# Side-chain changes in a minibinder against a RelE/ParE family toxin

The target was a type II toxin-antitoxin system toxin of the RelE/ParE family, from Pseudomonadota. The site spanned a helical stretch, the following loop, and a neighbouring strand and loops.

Target sequence: MPNLTFTERAQADMLQAWLYIADENLAAADGVLAAIERDAGALLLQPLMGRTRPELGRLVRSWPTSTPYILYYVSEKAGITVLRVLHHARDVRLASFDQ

Starting binder, 94 residues: DKLKRFKEFQEEFAELMEEFWDRFDKSEYNDDSGDEYENMKEFFNANDDLKEKFEKFAEEVAEEVNIEVEELYEHAQKYGFPETLVEFINKIGQ

Co-folded model of the target and the binder:
């Protein structure tokens, strides 16, 4: 079965996103995480649909979710690994995409 | 068989998405200062030929899983259009 994995950094990214939104609206914060997780599930079913991002790493792809957040991931034989979950306004040149 | 049909639809979808990203990347809508998701939607709505290809593909998917295409579009309003296509394509193989 294909695997969906979030790195420690991606998990921290999701927590930071949740905390930022939950300060104003707890239900909205939960909704954003749910949408991100749903989109990650769709990527697992079609891993090559994301936009290639070779400037961030050789196998890195991105997927803009329906939220303000973008999934950055790699596609592997066994599934996908989400490397980062970053707000679309974030300067990705300053972020790490290491596994 | 169902596996062969699934792979045919999966491959066609991958080709459509590759064309979408290639054209989006070269367009004025590829704007780092904005919301990429909203820019994608604006790009898609501004390009009738690409939109028509995706709509025809959606009709083929709906026919294969024996639903009305309106049901597919209702699902897409809630969950996203490409995500919905992925979900229904997966059902072809089930």
């Amino acid at each position: 079965m294909p695997n969906l994995t979030f790195t420690e950094r991606a998990q921290a990214d999701m927590l930071q996103a949740w905390l930022y939104i939950a300060d104003e609206n707890l239900a909205a914060a939960d909704g954003v995480l749910a949408a991100i997780e749903r989109d990650a599930g769709a990527l697992l079913l079609q891993p090559l649909m994301g936009r290639t991002r070779p400037e961030l790493g050789r196998l890195v792809r991105s997927w803009p979710t329906s939220t303000p957040y973008i999934l950055y991931y790699v596609s592997e034989k066994a599934g996908i690994t989400v490397l980062r979950v970053l707000h679309h306004a974030r300067d990705v040149r300053l972020a790490s995409f290491d596994q | 068989d169902k596996l062969k049909r699934f792979k045919e639809f999966q491959e066609e979808f991958a080709e459509l998405m590759e064309e979408f990203w290639d054209r989006f990347d070269k367009s004025e809508y590829n704007d780092d200062s904005g919301d990429e998701y909203e820019n994608m939607k604006e790009f898609f709505n501004a390009n009738d030929d690409l939109k028509e290809k995706f709509e025809k593909f959606a009709e083929e998917v709906a026919e294969e899983v024996n639903i009305e295409v309106e049901e597919l579009y209702e699902h897409a309003q809630k969950y996203g259009f490409p995500e919905t296509l992925v979900e229904f394509i997966n059902k072809i193989g089930q």

All structures were models, and effects on binding were computed from those models rather than measured. Each variant was built on and compared with the baseline, the best design up to that point. Mutations always refer to the binder.

## The Gln46–Arg51 stretch

F13W enlarged Phe13, which lay in the binder's first helix against the target's Gln46 and Met49. Predicted binding strength shrank sharply. Tryptophan kept only the Met49 contact, the binder shifted, and contacts elsewhere went too, suggesting the larger ring did not fit.

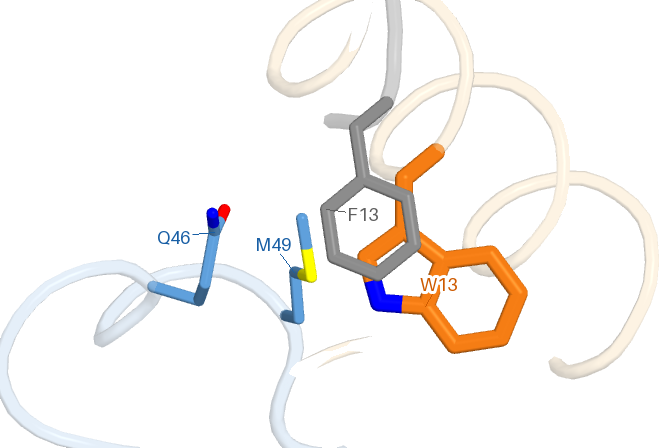
F13W beside Gln46 and Met49, with the old side chain gray, the new one orange and target residues blue. Throughout, dashed lines are the polar contacts of just the one model drawn; only those that persist from model to model count as bonds in the text.

N30D changed a loop asparagine that hydrogen-bonded to the target's Arg51. Scored against the baseline, its binding was judged better. Aspartate turned the hydrogen bond into a salt bridge, probably gaining charge attraction with almost no change in shape. N30D was carried forward.

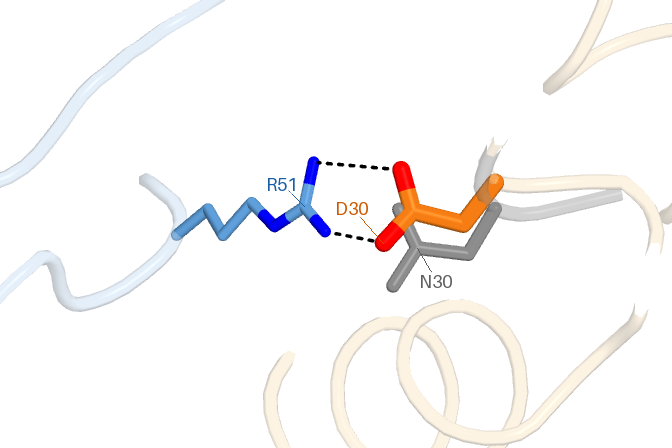
N30D with the target's Arg51.

Q10N shortened Gln10 in helix 1, which hydrogen-bonded to the target's Gln46 and the backbone of Leu45. With it installed, the design was predicted to be a superior binder. Asn10 kept the Gln46 bonds and lost the one to Leu45, while the binder's Ala14 and Glu83 settled against target Leu48 and Trp63, respectively. Closer seating may explain the gain. Q10N joined the baseline.

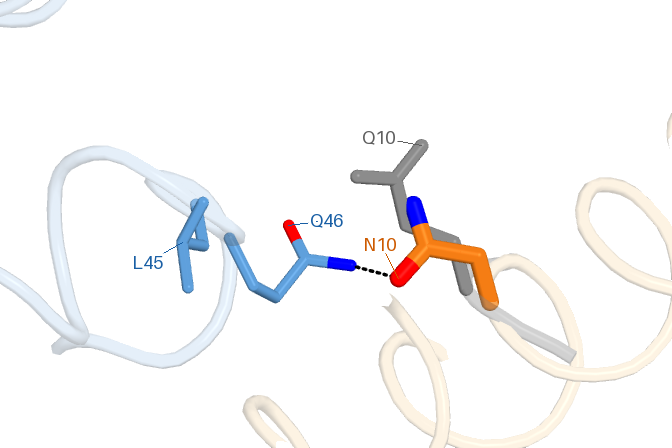
Q10N with the target's Leu45 and Gln46.

## Around Pro64, Thr65 and Ser66

F24L and Y37V together replaced Phe24, which leaned on the target's Arg51, and Tyr37 in helix 2, which covered target Thr65 and Ser66. Modelled recognition deteriorated badly. Leu24 only grazed Arg51, and Val37 only brushed Pro64. Both smaller side chains seemed to fall short, though their effects could not be separated.

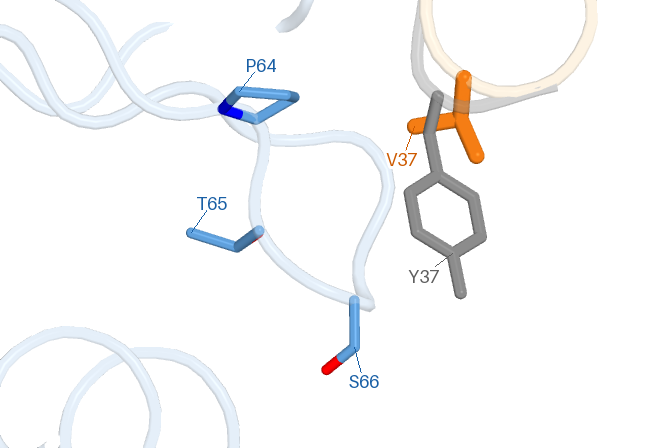
Y37V with the target's Pro64, Thr65 and Ser66.

F6V and Y37R paired a change at Phe6, which had no lasting target contact, with another replacement of the tyrosine over Thr65 and Ser66. Together they made predicted binding stronger. Val6 stayed off the target, while Arg37 stretched along Pro64, Thr65 and Ser66 and hydrogen-bonded to Pro64's backbone. Arginine's reach was a plausible reason, but neither mutation was tested alone. Both entered the baseline, although Asn10 lost a hydrogen bond to Gln46.

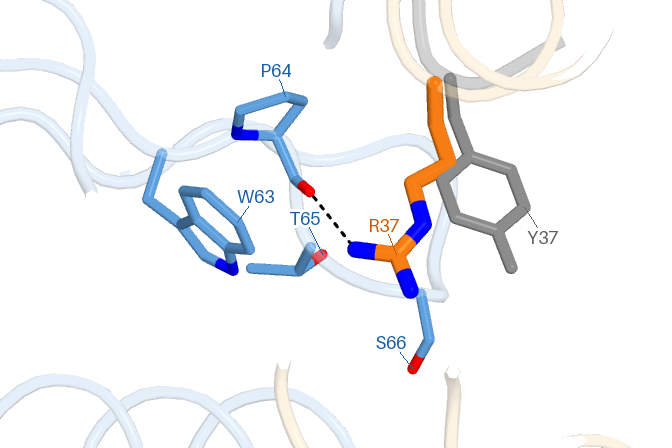
Y37R with the target's Trp63, Pro64, Thr65 and Ser66.

## The Arg38–Asp39 patch and the Trp63 region

Y79D and E83R were made together. Tyr79 in helix 4 had rested on the target's Arg38, while Glu83 in helix 5 touched target Asp39, Ala42 and Trp63, hydrogen-bonding to the last. Computed binding strength fell. Asp79 formed a salt bridge with Arg38, and Arg83 one with Asp39. However, Arg83 also sat near the positive Arg38 and left Trp63, and helix 2 loosened at Pro64, which may have outweighed the new pairs.

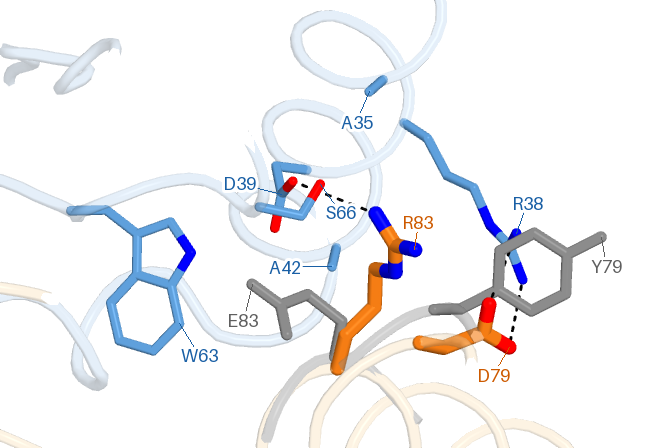
E83R and Y79D with the target's Arg38, Asp39, Ala42 and Trp63.

F13Y and W21Q altered Phe13, against Gln46 and Met49, and Trp21, also in helix 1. Trp21 had hydrogen-bonded to the target's Met49 backbone and touched Gly50, Arg51, Trp63 and Pro64. Predicted binding was judged far worse than the baseline's. The model could not place the binder reliably, so new contacts could not be read.

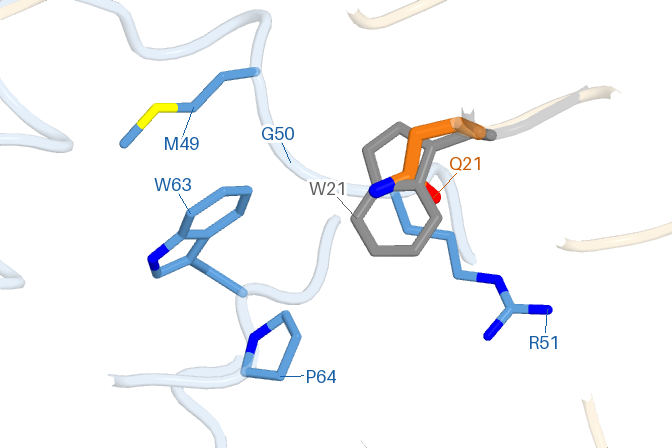
W21Q laid onto the earlier design's pose, with target Met49, Gly50, Arg51, Trp63 and Pro64.

R37M replaced the arginine that ran along target Pro64–Ser66 and bonded to its backbone. The result was predicted to be a far inferior binder. Methionine only skimmed those residues, and the binder's Asp35 lost contact with target His88. Length without a hydrogen-bond donor apparently was not enough.

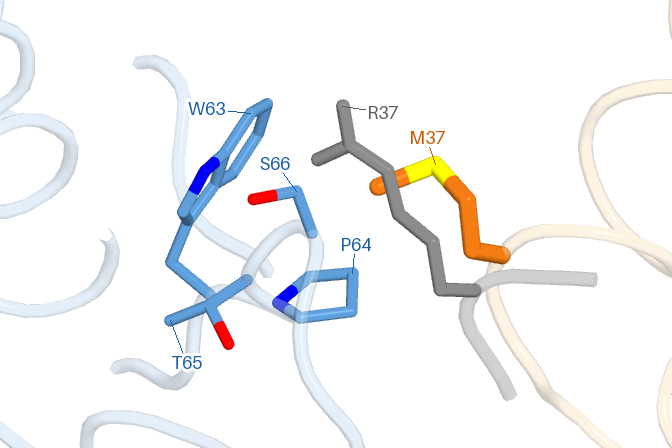
R37M with the target's Trp63, Pro64, Thr65 and Ser66.

E83R alone reversed the charge of the glutamate touching Asp39, Ala42 and Trp63. Modelled recognition deteriorated steeply. Arg83 again paired with Asp39 but crowded Arg38 and left Trp63, while the binder's Glu36 and Arg37 came off Pro64. Relieving one like-charge encounter had created another, and the long side chain may also have unseated helix 2.

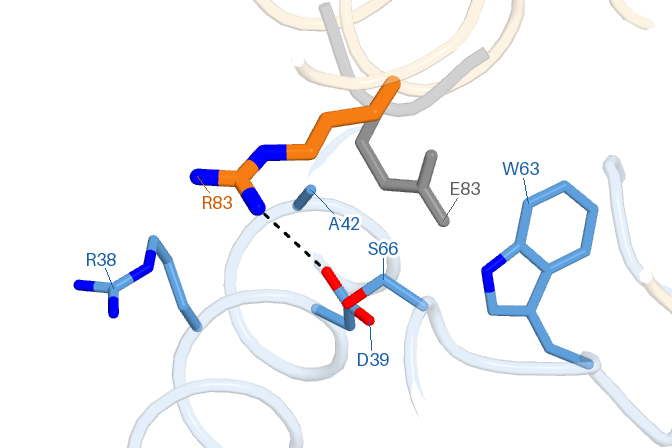
E83R with the target's Arg38, Asp39, Ala42 and Trp63.

E83V put a small, neutral side chain in place of that same glutamate. It made predicted binding essentially no different, and was not kept. Valine touched Asp39 and Ala42 but not Trp63, and the binder's Arg37 moved its backbone bonding from target Pro64 to Ser66 and Thr67. Removing the repulsion with Asp39 may have offset the lost Trp63 contact.

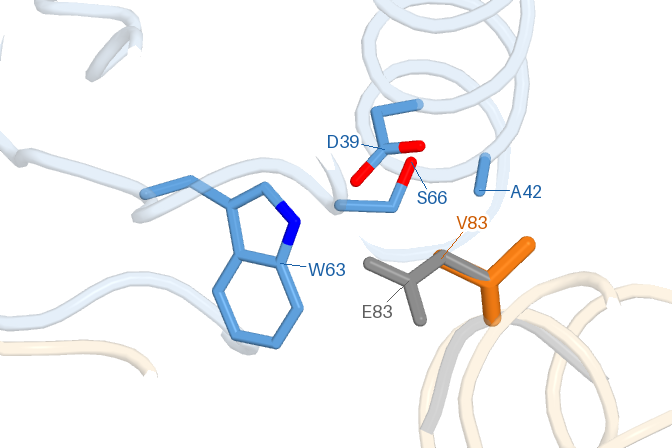
E83V with the target's Asp39, Ala42 and Trp63.

## The Pro64 loop and Gln46

R37I put a branched hydrophobe where arginine had spanned Pro64–Ser66. Predicted binding strength dropped greatly. Isoleucine reached only Pro64, and the neighbouring binder Glu36 lost its own contact there. This side chain could donate no hydrogen bond and was probably too short.

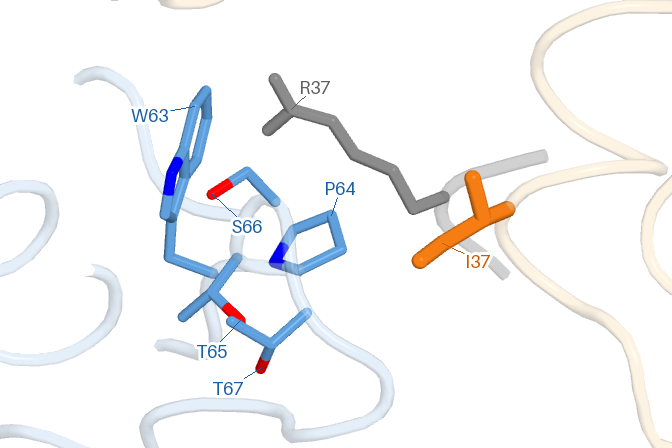
R37I with the target's Pro64, Thr65, Ser66 and Thr67.

F13A removed the ring lying against Gln46 and Met49. Its computed binding was judged worse than the baseline's. Ala13 made no persistent contact, and the binder's Ala14 moved from target Leu48 to Gln46. Taken with F13W, this suggested a space sized for phenylalanine, where overfilling cost more than underfilling.

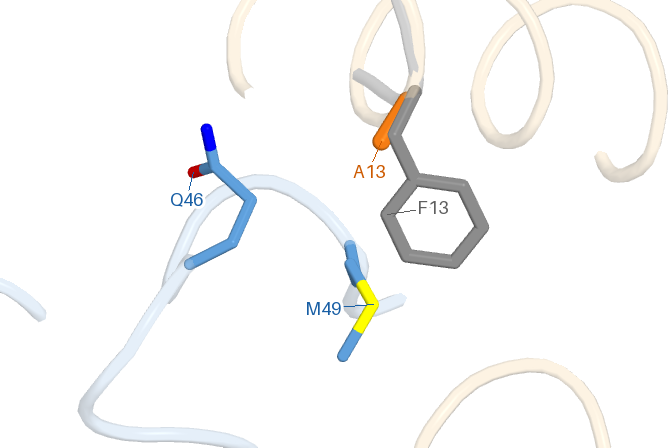
F13A with the target's Gln46 and Met49.

N10Q restored glutamine at Asn10, by then held to the target's Gln46 through a backbone hydrogen bond. The design was predicted to be a roughly equivalent binder, so Asn10 stayed. Gln10 regained the bond to Leu45's backbone, while Ala14 left Leu48. These changes may have cancelled, and asparagine's earlier advantage seemed to depend on the surrounding sequence.

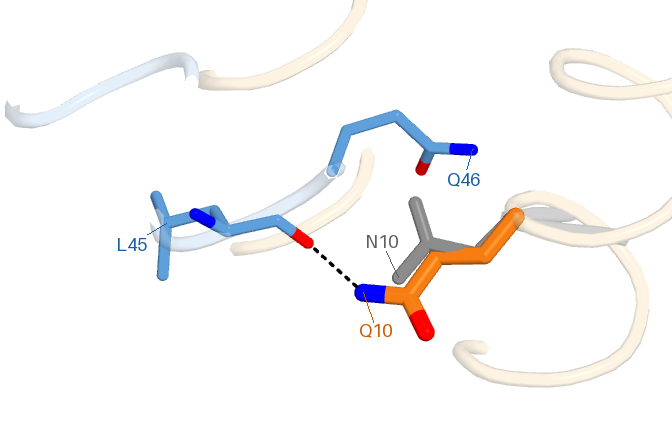
N10Q with the target's Leu45 and Gln46.

## Across the site, from Arg38 to His88

R37K and E87Y replaced the arginine on Pro64–Ser66 and Glu87 in helix 5, which formed a salt bridge with the target's Arg38. Modelled recognition deteriorated. Lys37 kept its contact and backbone bond with Pro64 but missed Thr65 and Ser66, and Tyr87 found no steady partner. Lysine may have lacked the breadth of arginine's flat guanidinium group, though either mutation could have contributed.

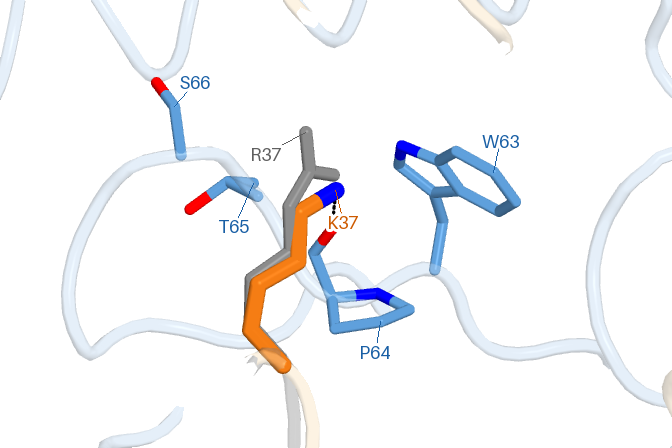
R37K with the target's Trp63, Pro64, Thr65 and Ser66.

W21Q, this time alone, removed the indole that linked target Met49–Arg51 with Trp63 and Pro64. It made predicted binding far weaker. Glutamine touched only Arg51, and the binder's Met17 and Ala14 lost Met49 and Leu48, respectively. Tryptophan probably served as an anchor, offering both a broad surface and a hydrogen-bond donor.

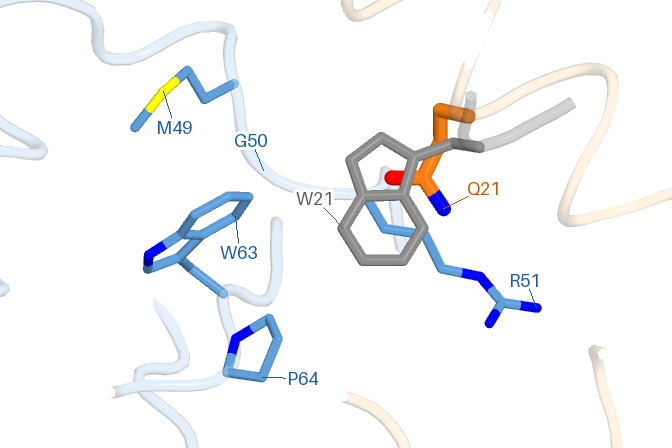
W21Q with the target's Met49, Gly50, Arg51, Trp63 and Pro64.

E87I replaced the glutamate paired with Arg38. Predicted binding strength held about level, and the baseline stood. Ile87 made no lasting contact, and the binder's His75 also lost its hydrogen bond to Arg38. These polar links therefore seemed to add little, perhaps because water competed for them.

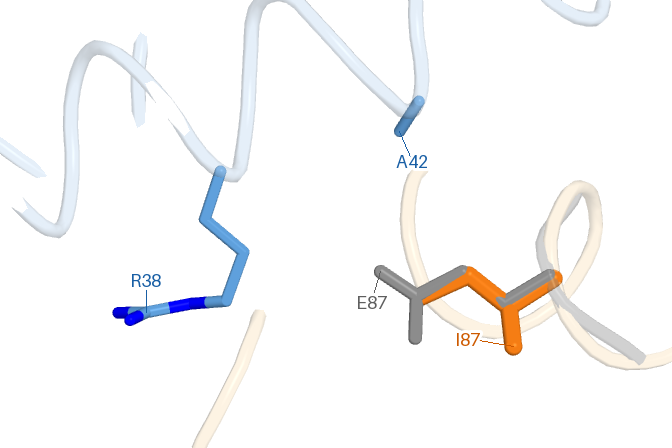
E87I with the target's Arg38 and Ala42.

G34A added a methyl group to a loop glycine that had a backbone hydrogen bond with the target's His88. Computed binding was judged about equivalent, and the mutation was not adopted. Alanine lost the bond and only brushed His88, suggesting that this contact was dispensable.

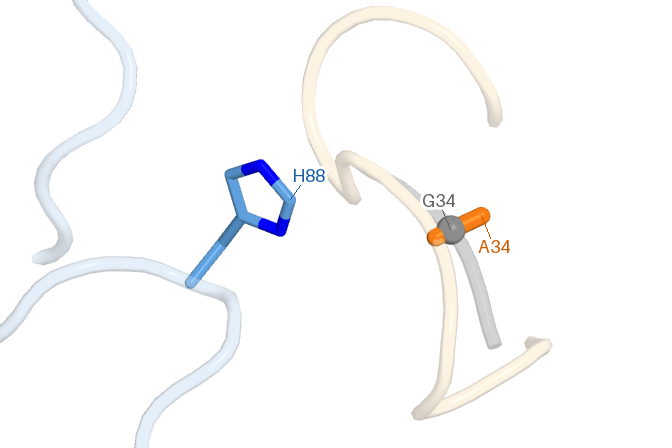
G34A with the target's His88.

R37Q substituted a shorter, neutral donor for the arginine along Pro64–Ser66. This variant was predicted to be a much inferior binder. Gln37 touched Pro64 and bonded to the backbones of Pro64 and Thr65, but missed Ser66, and the binder's Glu36 came off Pro64. Hydrogen bonds apparently could not replace arginine's reach and charge.

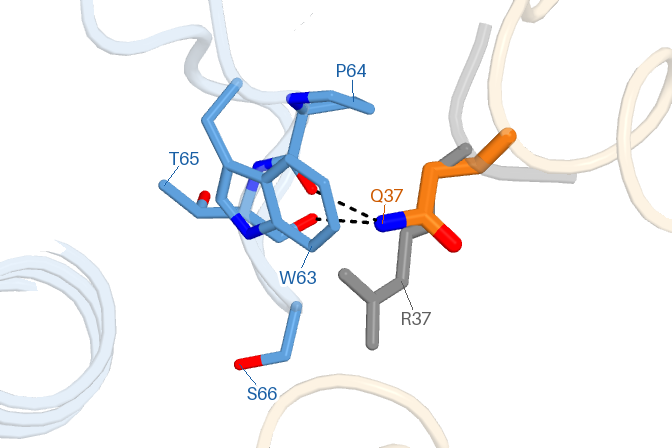
R37Q with the target's Trp63, Pro64, Thr65 and Ser66.

N10Q and P82F changed Asn10, bonded to Gln46, and Pro82 in helix 5, which rested on the target's Trp63. Modelled recognition continued about unaltered, and neither was kept. Gln10 again reached Leu45's backbone, while Phe82 lay against Trp63 without gaining other partners. Since N10Q alone had been neutral, the ring appeared to be tolerated without adding much.

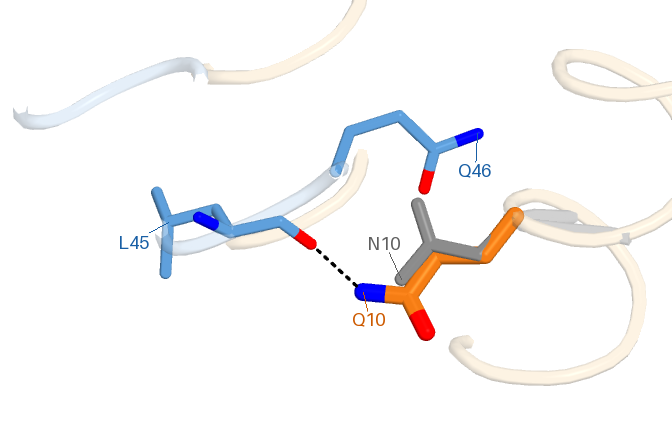
N10Q with the target's Leu45 and Gln46.

## What the predictions favored at this site

The best design carried F6V, Q10N, N30D and Y37R. Its predicted binding was far better than the starting binder's, and its interface was modelled with confidence.

Final sequence: DKLKRVKEFNEEFAELMEEFWDRFDKSEYDDDSGDERENMKEFFNANDDLKEKFEKFAEEVAEEVNIEVEELYEHAQKYGFPETLVEFINKIGQ

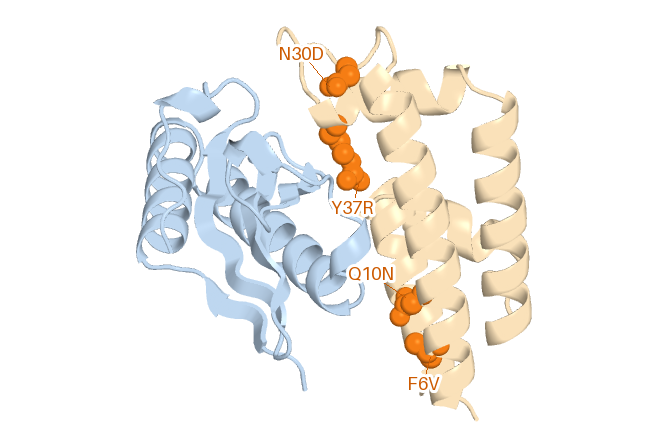
The final complex, with the target pale blue, the binder pale orange and side chains differing from the start as orange spheres.

The predictions favored a closely fitted core around the target's Met49, Trp63 and Pro64, with tryptophan at binder position 21 and phenylalanine, rather than something larger or much smaller, at 13. The binder's Met17, Met40 and Val86 also lined this core but were never varied. Target Arg51 suited acidic partners, with Asp30 joining Asp25 and Glu36.

At position 37, the models preferred arginine, which could both cover Pro64–Ser66 and bond to the backbone. Methionine, isoleucine and glutamine each fared far worse, and the variants containing lysine or valine also lost ground.

Positions 10, 34, 82 and 87 were more forgiving, and 83 accepted valine. The predictions argued against shrinking the aromatic anchors, and against arginine at 83, where a salt bridge to the target's Asp39 came with a positive charge beside Arg38.